The target is immunity protein 50 of a polymorphic toxin system. Its binding site is built mostly from loops, with a few strand residues, and mixes exposed aromatic side chains with acidic and polar ones.

Target sequence: MTLSMEQVSKVSEAFHRFEDGLIISFEFFYLPNEPLAAQVIFHARDHRIKGNVWKKVKVIVGAVEELSAKIKGNQFNSICSGVRILKFDDVWCVEIDGNYDMDADPTSLAQIREDGELYIIGRQIKILEIED

Starting design, a 74-residue minibinder: PPRREPYRKTYRVALPNATPEEIQEKYEEVGEDLAALAAQPGVSVYREIRGNRIIVLIIHDDPDAPPPEVGLQR

In silico complex, binder last:
Amino acid sequence: MTLSMEQVSKVSEAFHRFEDGLIISFEFFYLPNEPLAAQVIFHARDHRIKGNVWKKVKVIVGAVEELSAKIKGNQFNSICSGVRILKFDDVWCVEIDGNYDMDADPTSLAQIREDGELYIIGRQIKILEIED
Amino acid sequence: PPRREPYRKTYRVALPNATPEEIQEKYEEVGEDLAALAAQPGVSVYREIRGNRIIVLIIHDDPDAPPPEVGLQR
Repeated sequence: MTLSMEQVSKVSEAFHRFEDGLIISFEFFYLPNEPLAAQVIFHARDHRIKGNVWKKVKVIVGAVEELSAKIKGNQFNSICSGVRILKFDDVWCVEIDGNYDMDADPTSLAQIREDGELYIIGRQIKILEIED
Repeated sequence: PPRREPYRKTYRVALPNATPEEIQEKYEEVGEDLAALAAQPGVSVYREIRGNRIIVLIIHDDPDAPPPEVGLQR
């Protein structure tokens, strides 16, 4: 099921764009009779709850058109500049820890493709909060 | 009881137009500026250079106490 931008924004706000959180996994899948899919699991503070309460959040991108993952083995898995989940026309982009000024967002897919190191571009998005 | 995540806080020091030498100098300066914080019990400080920026990660083992605020400059 594809989420609306409002639903995506609510989760993004609740976790402060996953700032100060962790990247747990970045996976892509070729499932039978389905287009390419990808997912990322974040472990981050849920700011809707007072205190240092952490949850896992799974972001699933379906009908993936492109993804990139440039990661060095000694790089922190911590998220500093946040995760941006944006929609450009009918296409979603999940860009992780992009190199932008505070509060700035990329304005086009071309910018993300040129400058981004860790992103997923696809036509469907689903976000699941994992309860523990 | 289940283990709780420590408090984590990340900062970035952006150095647009800095040379690699200037970035390395700032990296060392940040380490010196945060040495007293890193000496506090239960506090760990980590740094890495990522392109034209320095990423600073501060971890406080007490999950109920945020790390102290730091004054980092661009």

The binder presents three strands to this site. Its first strand and the preceding loop meet target D20, L22, H43 and W54, while its second and third strands lie against target Q75, F76, C80, D97 and N99. The structures and binding effects described here may be plausible, but all are computed and none is measured. Each trial makes one or more replacements in the baseline, the best design so far, and these are carried forward only where stated.

Trial 1 makes K9H in the first strand, where the lysine only grazes target D20. With K9H applied, the hold on the target is predicted to weaken sharply. The histidine is just as peripheral. Elsewhere, binder R74 gains a salt bridge to target E19, while binder N52 and P63 lose hydrogen bonds, but these scattered shifts do not clearly explain so large a drop.

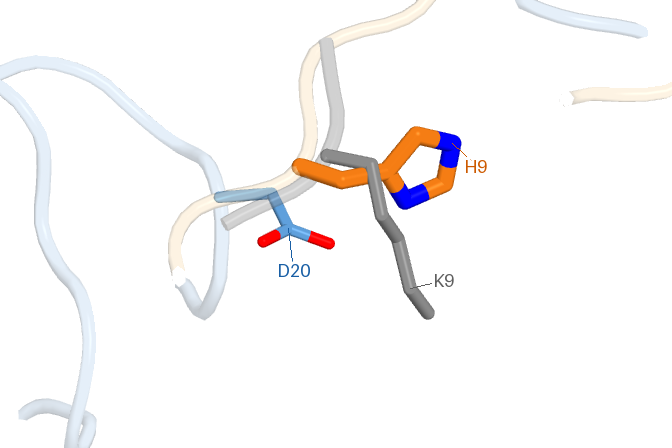
K9H near target D20, with the old side chain in gray, the new one in orange and target residues in blue. These views use one predicted model apiece and draw its polar contacts as dashes; the description keeps to bonds found in a majority of the models.

Trial 2 is R8W+R53L. Binder R8 rests on target L22 and W54, and R53, in the third strand, hydrogen-bonds to the backbone of target D97 and leans on N99. Checked in silico, the pair looks like a major downgrade. The binder can no longer be placed reliably, so there are no new contacts to read. The bulk of tryptophan or the loss of polar bonding with leucine could be responsible.

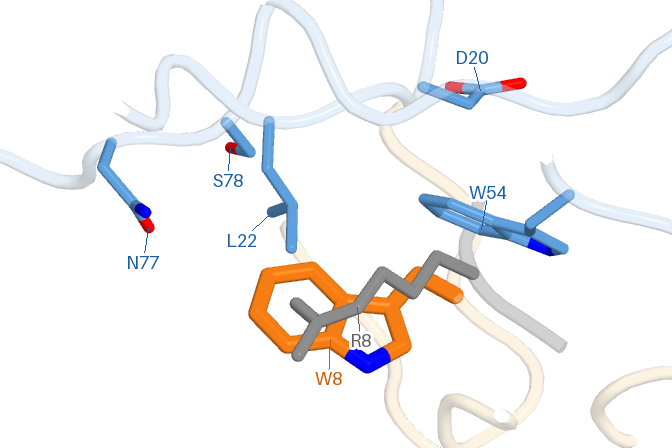
R8W among target D20, L22, W54, N77 and S78.

Trial 3 reverses a charge in the second strand with R50E. The arginine lies against target Q75 and forms a salt bridge with D97. With R50E on the binder, predicted binding is far down against the baseline. The glutamate hydrogen-bonds to Q75 but cannot pair with the acidic D97, which is probably the main cost. Binder R12 takes up a salt bridge with D97, apparently without making up the loss.

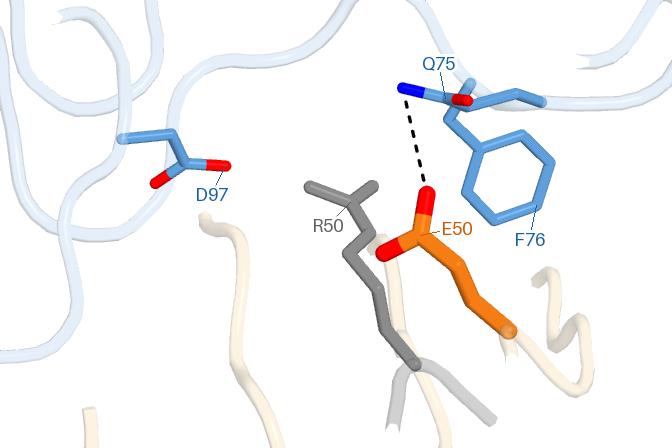
R50E beside target Q75, F76 and D97.

Trial 4 tests L57Q in the third strand, where the leucine sits against target F76. The computed call on L57Q: worse. The glutamine only brushes target L22, F76 and S78, and binder I55 shifts from target C80 to F76. A polar amide is likely a poorer cover for the aromatic ring than leucine is.

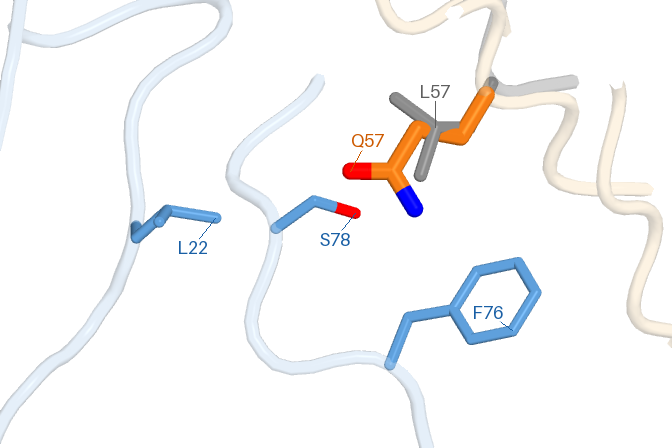
L57Q with target L22, F76 and S78.

Trial 5 makes E5S in the loop before the first strand. The glutamate lies across target H43 and W54, and its backbone hydrogen-bonds to target N52. After E5S, the binder is expected to show a loss in affinity relative to the baseline. Serine keeps the backbone bond and the W54 contact but no longer reaches H43, suggesting that this position needs enough side chain to span both rings.

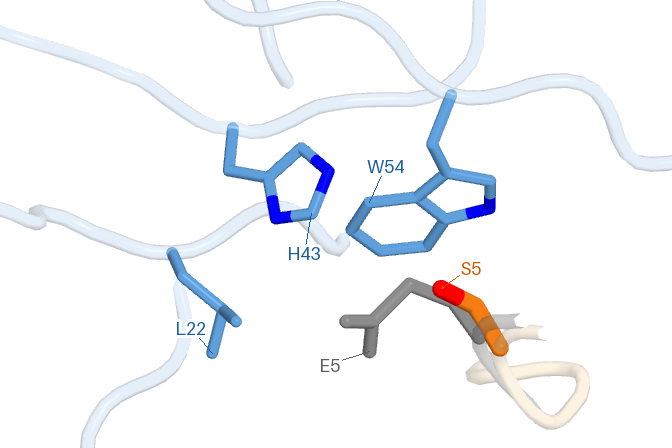
E5S next to target L22, H43 and W54.

Trial 6 is E5I+K9L, replacing the glutamate on target H43 and W54 and the lysine at the fringe of target D20. Predicted binding after E5I+K9L is better than that of the baseline, and both replacements are carried forward. I5 touches both rings and keeps the backbone bond to target N52, while L9 stays peripheral. Binder R8 gains hydrogen bonds to the backbone of target D20 and N77, and binder T10 gains one to target S78. A nonpolar side chain plausibly suits the rings better than a charged one, though neither replacement can be credited alone.

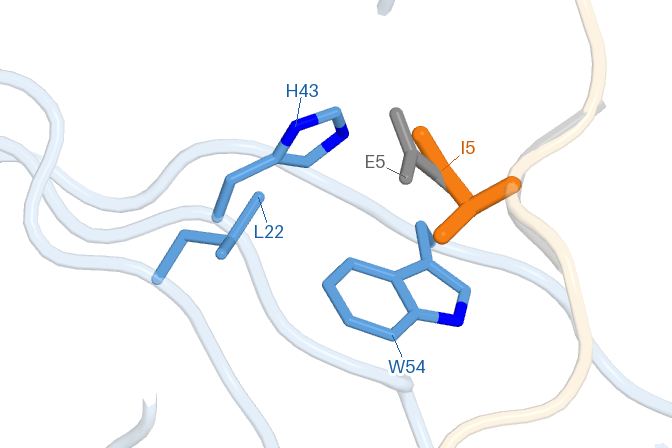
E5I next to target L22, H43 and W54.

Trial 7 combines L9V+R53H. Binder L9 hardly meets target D20, while R53 now lies on target N99 and hydrogen-bonds to it and to the Y100 backbone. When L9V+R53H is applied, modelled contact with the target should weaken. V9 remains marginal, and H53 leaves N99 to rest on target Y100 and bond to D101. Giving up N99 may be the cost, but the valine could also contribute.

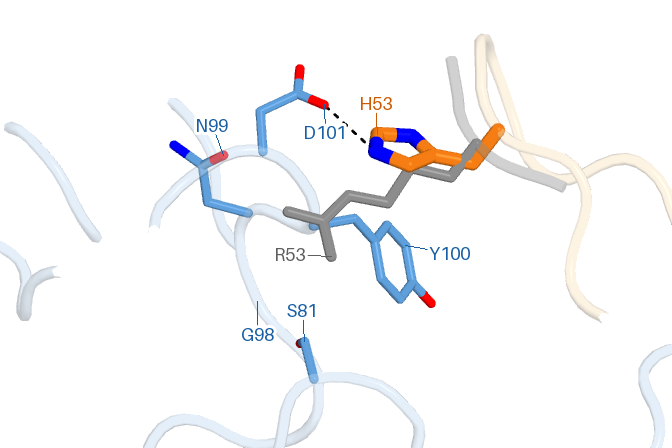
R53H with target S81, N99, Y100 and D101.

Trial 8 shortens a third-strand side chain by one carbon with I55V. The isoleucine sits against target F76 and C80. Checked in silico, I55V looks like an upgrade, and it joins the baseline. Valine keeps both partners, and binder T10 now also nestles against target D20. The smaller residue may let the sheet settle more closely on the site.

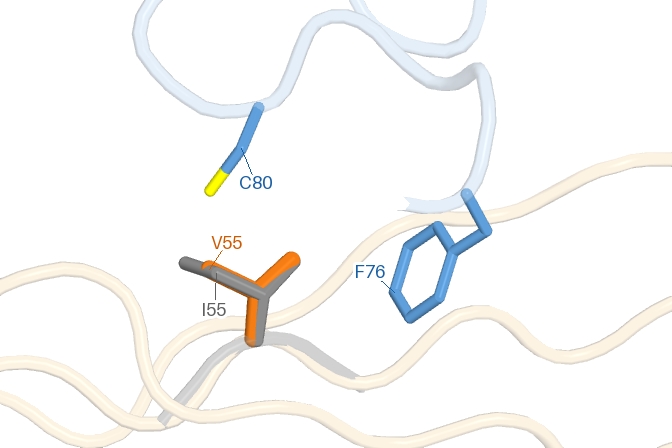
I55V against target F76 and C80.

Trial 9 is I5M+R74K. Binder I5 covers target H43 and W54, and the C-terminal R74 forms a salt bridge with target D20. With I5M+R74K on the binder, predicted binding is about flat, so the baseline stays. Methionine covers the same rings and lysine keeps the salt bridge, consistent with each preserving the chemistry of the residue it replaces.

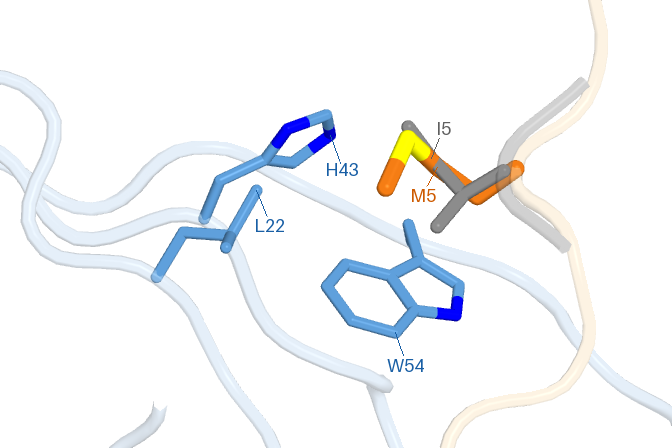
I5M next to target L22, H43 and W54.

Trial 10 makes R50Y. In the current baseline, the arginine lies along target Q75, hydrogen-bonds to the backbone of F76 and S78, and pairs with D97. The computed call on R50Y: far worse. Tyrosine retains only the contact with Q75, and binder E48 loses its own contact there. A rigid, neutral ring probably cannot stand in for a charged group that donates several hydrogen bonds at once.

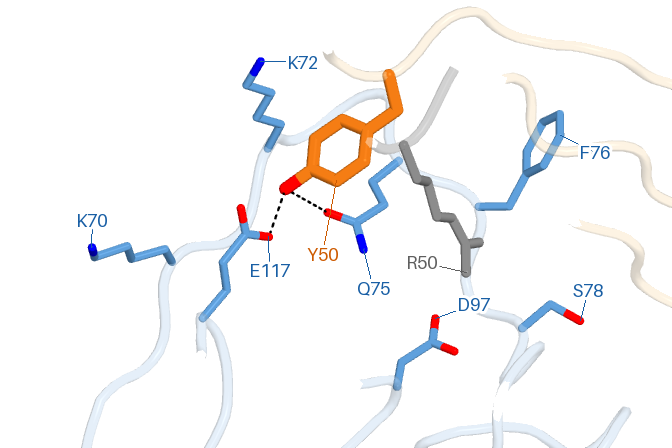
R50Y among target residues including Q75, F76, S78 and D97.

Trial 11 is R8F+P63D. Binder R8 rests on target L22 and W54 and bonds to the backbone of D20 and N77, while binder P63, in a loop, makes a backbone hydrogen bond to target N52. After R8F+P63D, the binder is expected to show a large loss in affinity. No reliable bound arrangement emerges. As in trial 2, this hints that an aromatic residue cannot do the arginine's job at position 8, although a second replacement clouds both cases.

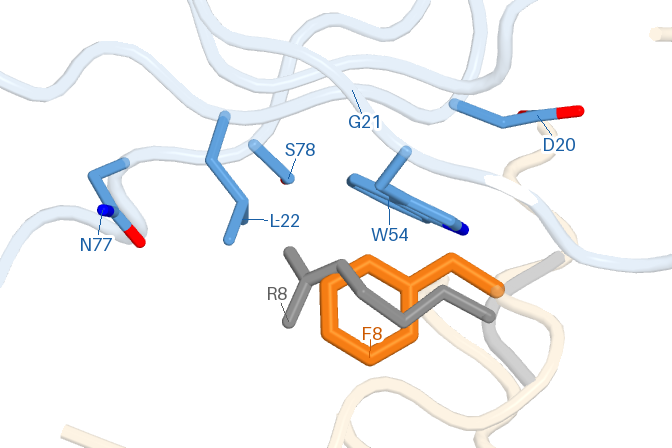
R8F among target D20, L22, W54, N77 and S78.

Trial 12 joins E48Q+R50Y in the second strand. Binder E48 lies on target Q75 and F76 and bonds to the F76 backbone, next to R50 and its salt bridge with target D97. Modelled binding after E48Q+R50Y is far worse than that of the baseline. Q48 keeps the glutamate's contacts and adds a bond to the backbone of target N74, and Y50 finds one to target E117. These additions seem unable to repay the loss of the arginine's network.

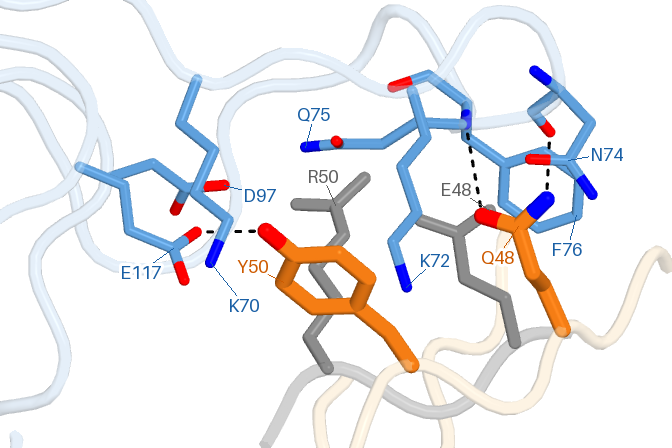
E48Q+R50Y with target N74, Q75, F76, D97 and E117.

Trial 13 is Y46Q+P63V. Binder Y46, in the second strand, leans on target F76, and P63 bonds through its backbone to target N52. When Y46Q+P63V is applied, contact with the target is predicted to weaken. Both new residues keep those contacts, though binder P6 loses its backbone bond to target N52. Glutamine may offer F76 a poorer surface than an aromatic ring does, but its effect cannot be separated from the valine's.

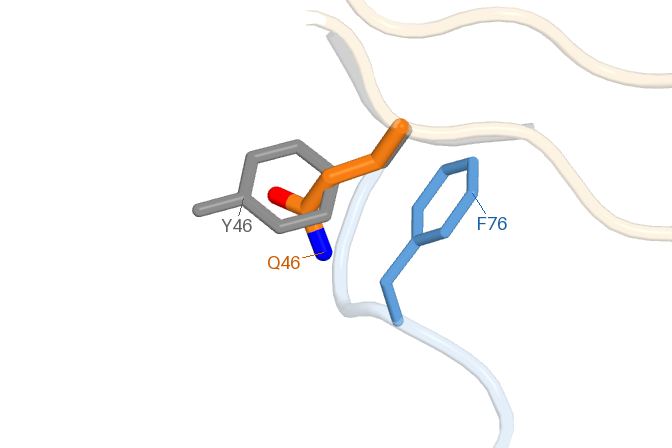
Y46Q beside target F76.

Trial 14 replaces the same tyrosine on target F76, this time with Y46P alone. Checked in silico, it looks like a severe downgrade. Proline still touches F76, but binder R8 loses its bonds to the backbone of target D20 and N77, and binder T10 loses its bond to target S78. Proline lacks both the aromatic ring and a backbone NH for strand pairing, so it may distort the sheet and disturb contacts some distance away.

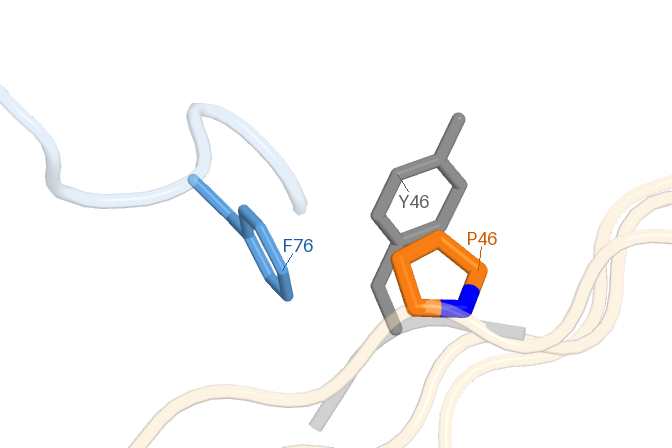
Y46P beside target F76.

Trial 15 makes E48K, reversing the charge of the residue that rests on target Q75 and F76 and bonds to the F76 backbone. With E48K on the binder, predicted binding is down against the baseline. Lysine keeps these contacts, but neighboring binder R50 leaves target Q75 and the backbone of F76 and S78, turning toward D97 and E117. Repulsion between the two positive side chains may be what displaces it.

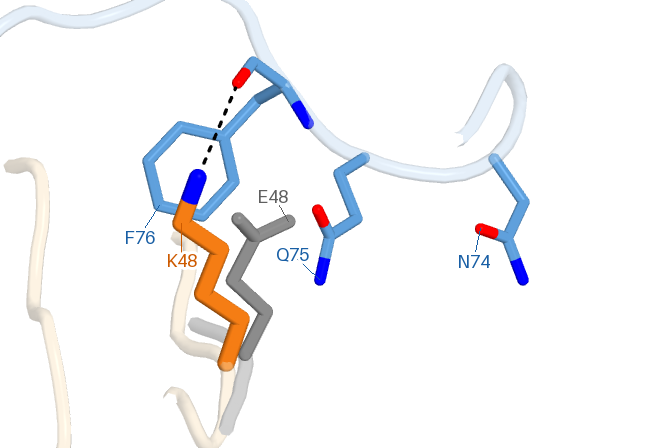
E48K with target N74, Q75 and F76.

Trial 16 is L9K+R53N. Binder L9 skims target D20, and R53 at this stage lies on target N99 and hydrogen-bonds to both S81 and N99. The computed call on L9K+R53N: worse. The restored lysine stays peripheral, and the asparagine keeps only a hydrogen bond to N99. Its shorter reach is a plausible cause, although undoing K9L may matter too.

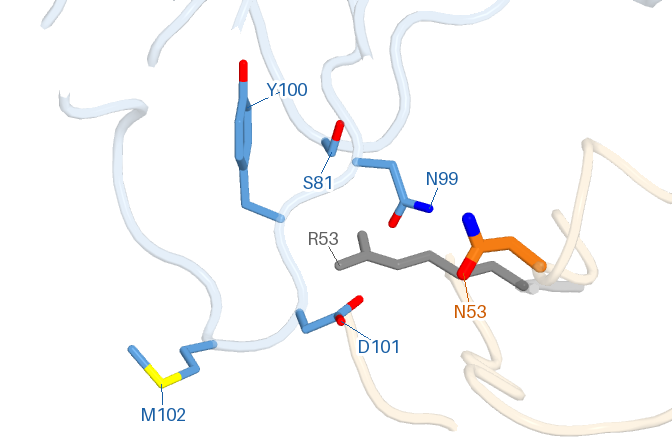
R53N near target S81, N99, Y100, D101 and M102.

Trial 17 changes the first strand with Y7R+T10I. Binder Y7 hydrogen-bonds to target R45 and rests on target N52. Binder T10 bonds to target D20 through both backbone and side chain, bonds to S78 and touches C80. After Y7R+T10I, the binder is expected to show a steep loss in affinity. Its position on the target becomes too uncertain to assign contacts. Isoleucine lacks the threonine hydroxyl, and arginine would bring a positive charge near target R45, so either could be at fault.

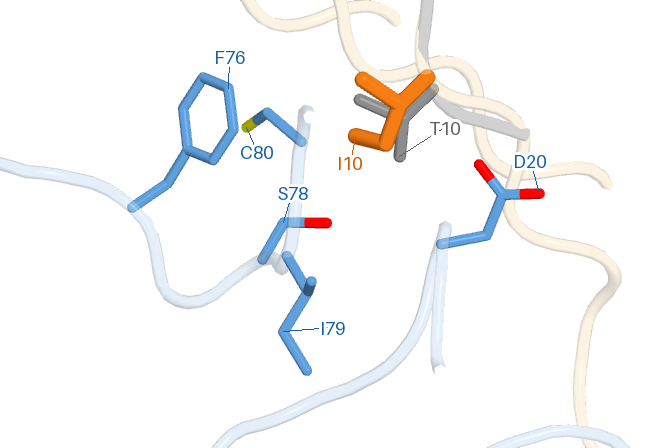
T10I among target D20, F76, S78, I79 and C80.

Trial 18 makes R50M, replacing the arginine that engages target Q75, D97 and the backbone of F76 and S78. Predicted binding after R50M is far worse than that of the baseline. Methionine scarcely reaches Q75 and makes none of the polar contacts, and binder Y46 comes off target F76. Length and flexibility appear insufficient here without the charged, hydrogen-bonding tip.

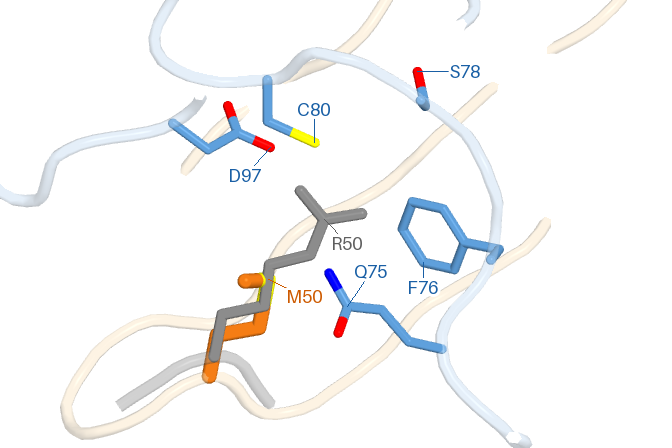
R50M with target Q75, F76, S78, C80 and D97.

The best design overall carries E5I+K9L+I55V, from trials 6 and 8. It is predicted to bind far better than the starting design, and its interface is modelled with confidence.

Final sequence: PPRRIPYRLTYRVALPNATPEEIQEKYEEVGEDLAALAAQPGVSVYREIRGNRIVVLIIHDDPDAPPPEVGLQR

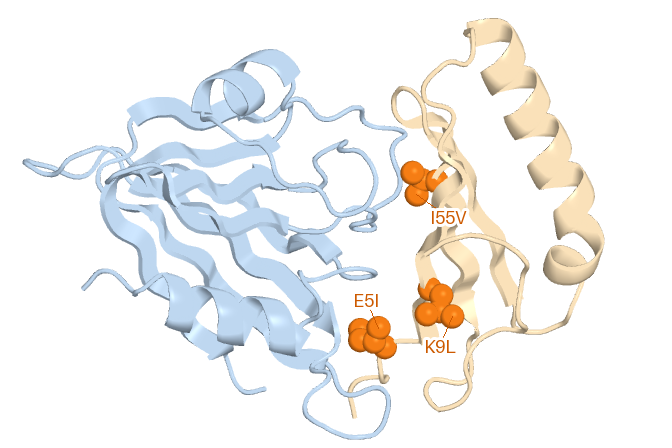
The whole final complex, with the target in pale blue, the binder in pale orange and the side chains changed by E5I+K9L+I55V as orange spheres.

For this target, the predictions favor a binder that anchors to the polar loops and covers the exposed rings. The clearest preference is arginine at binder position 50, pairing with target D97 and bonding to the backbone of F76 and S78. Glutamate, tyrosine and methionine there each carry a large predicted cost, and the adjacent position 48 does better with glutamate than with lysine. On evidence from paired replacements only, the predictions also favor keeping binder R8 on target L22 and W54, binder Y7 by target R45, binder T10 at target D20 and S78, and binder R53 at target S81 and N99.

Over target H43 and W54, the favored residue at binder position 5 is nonpolar and large enough to span both rings, such as isoleucine or methionine. Around target F76, the favored set is binder Y46, L57 and the compact V55. The predictions argue against serine at position 5, glutamine at 57, proline in the strand at 46, shorter side chains at 53 and, tentatively, aromatics at 8. Histidine at position 9 is also disfavored, even though that position makes almost no contact with the target.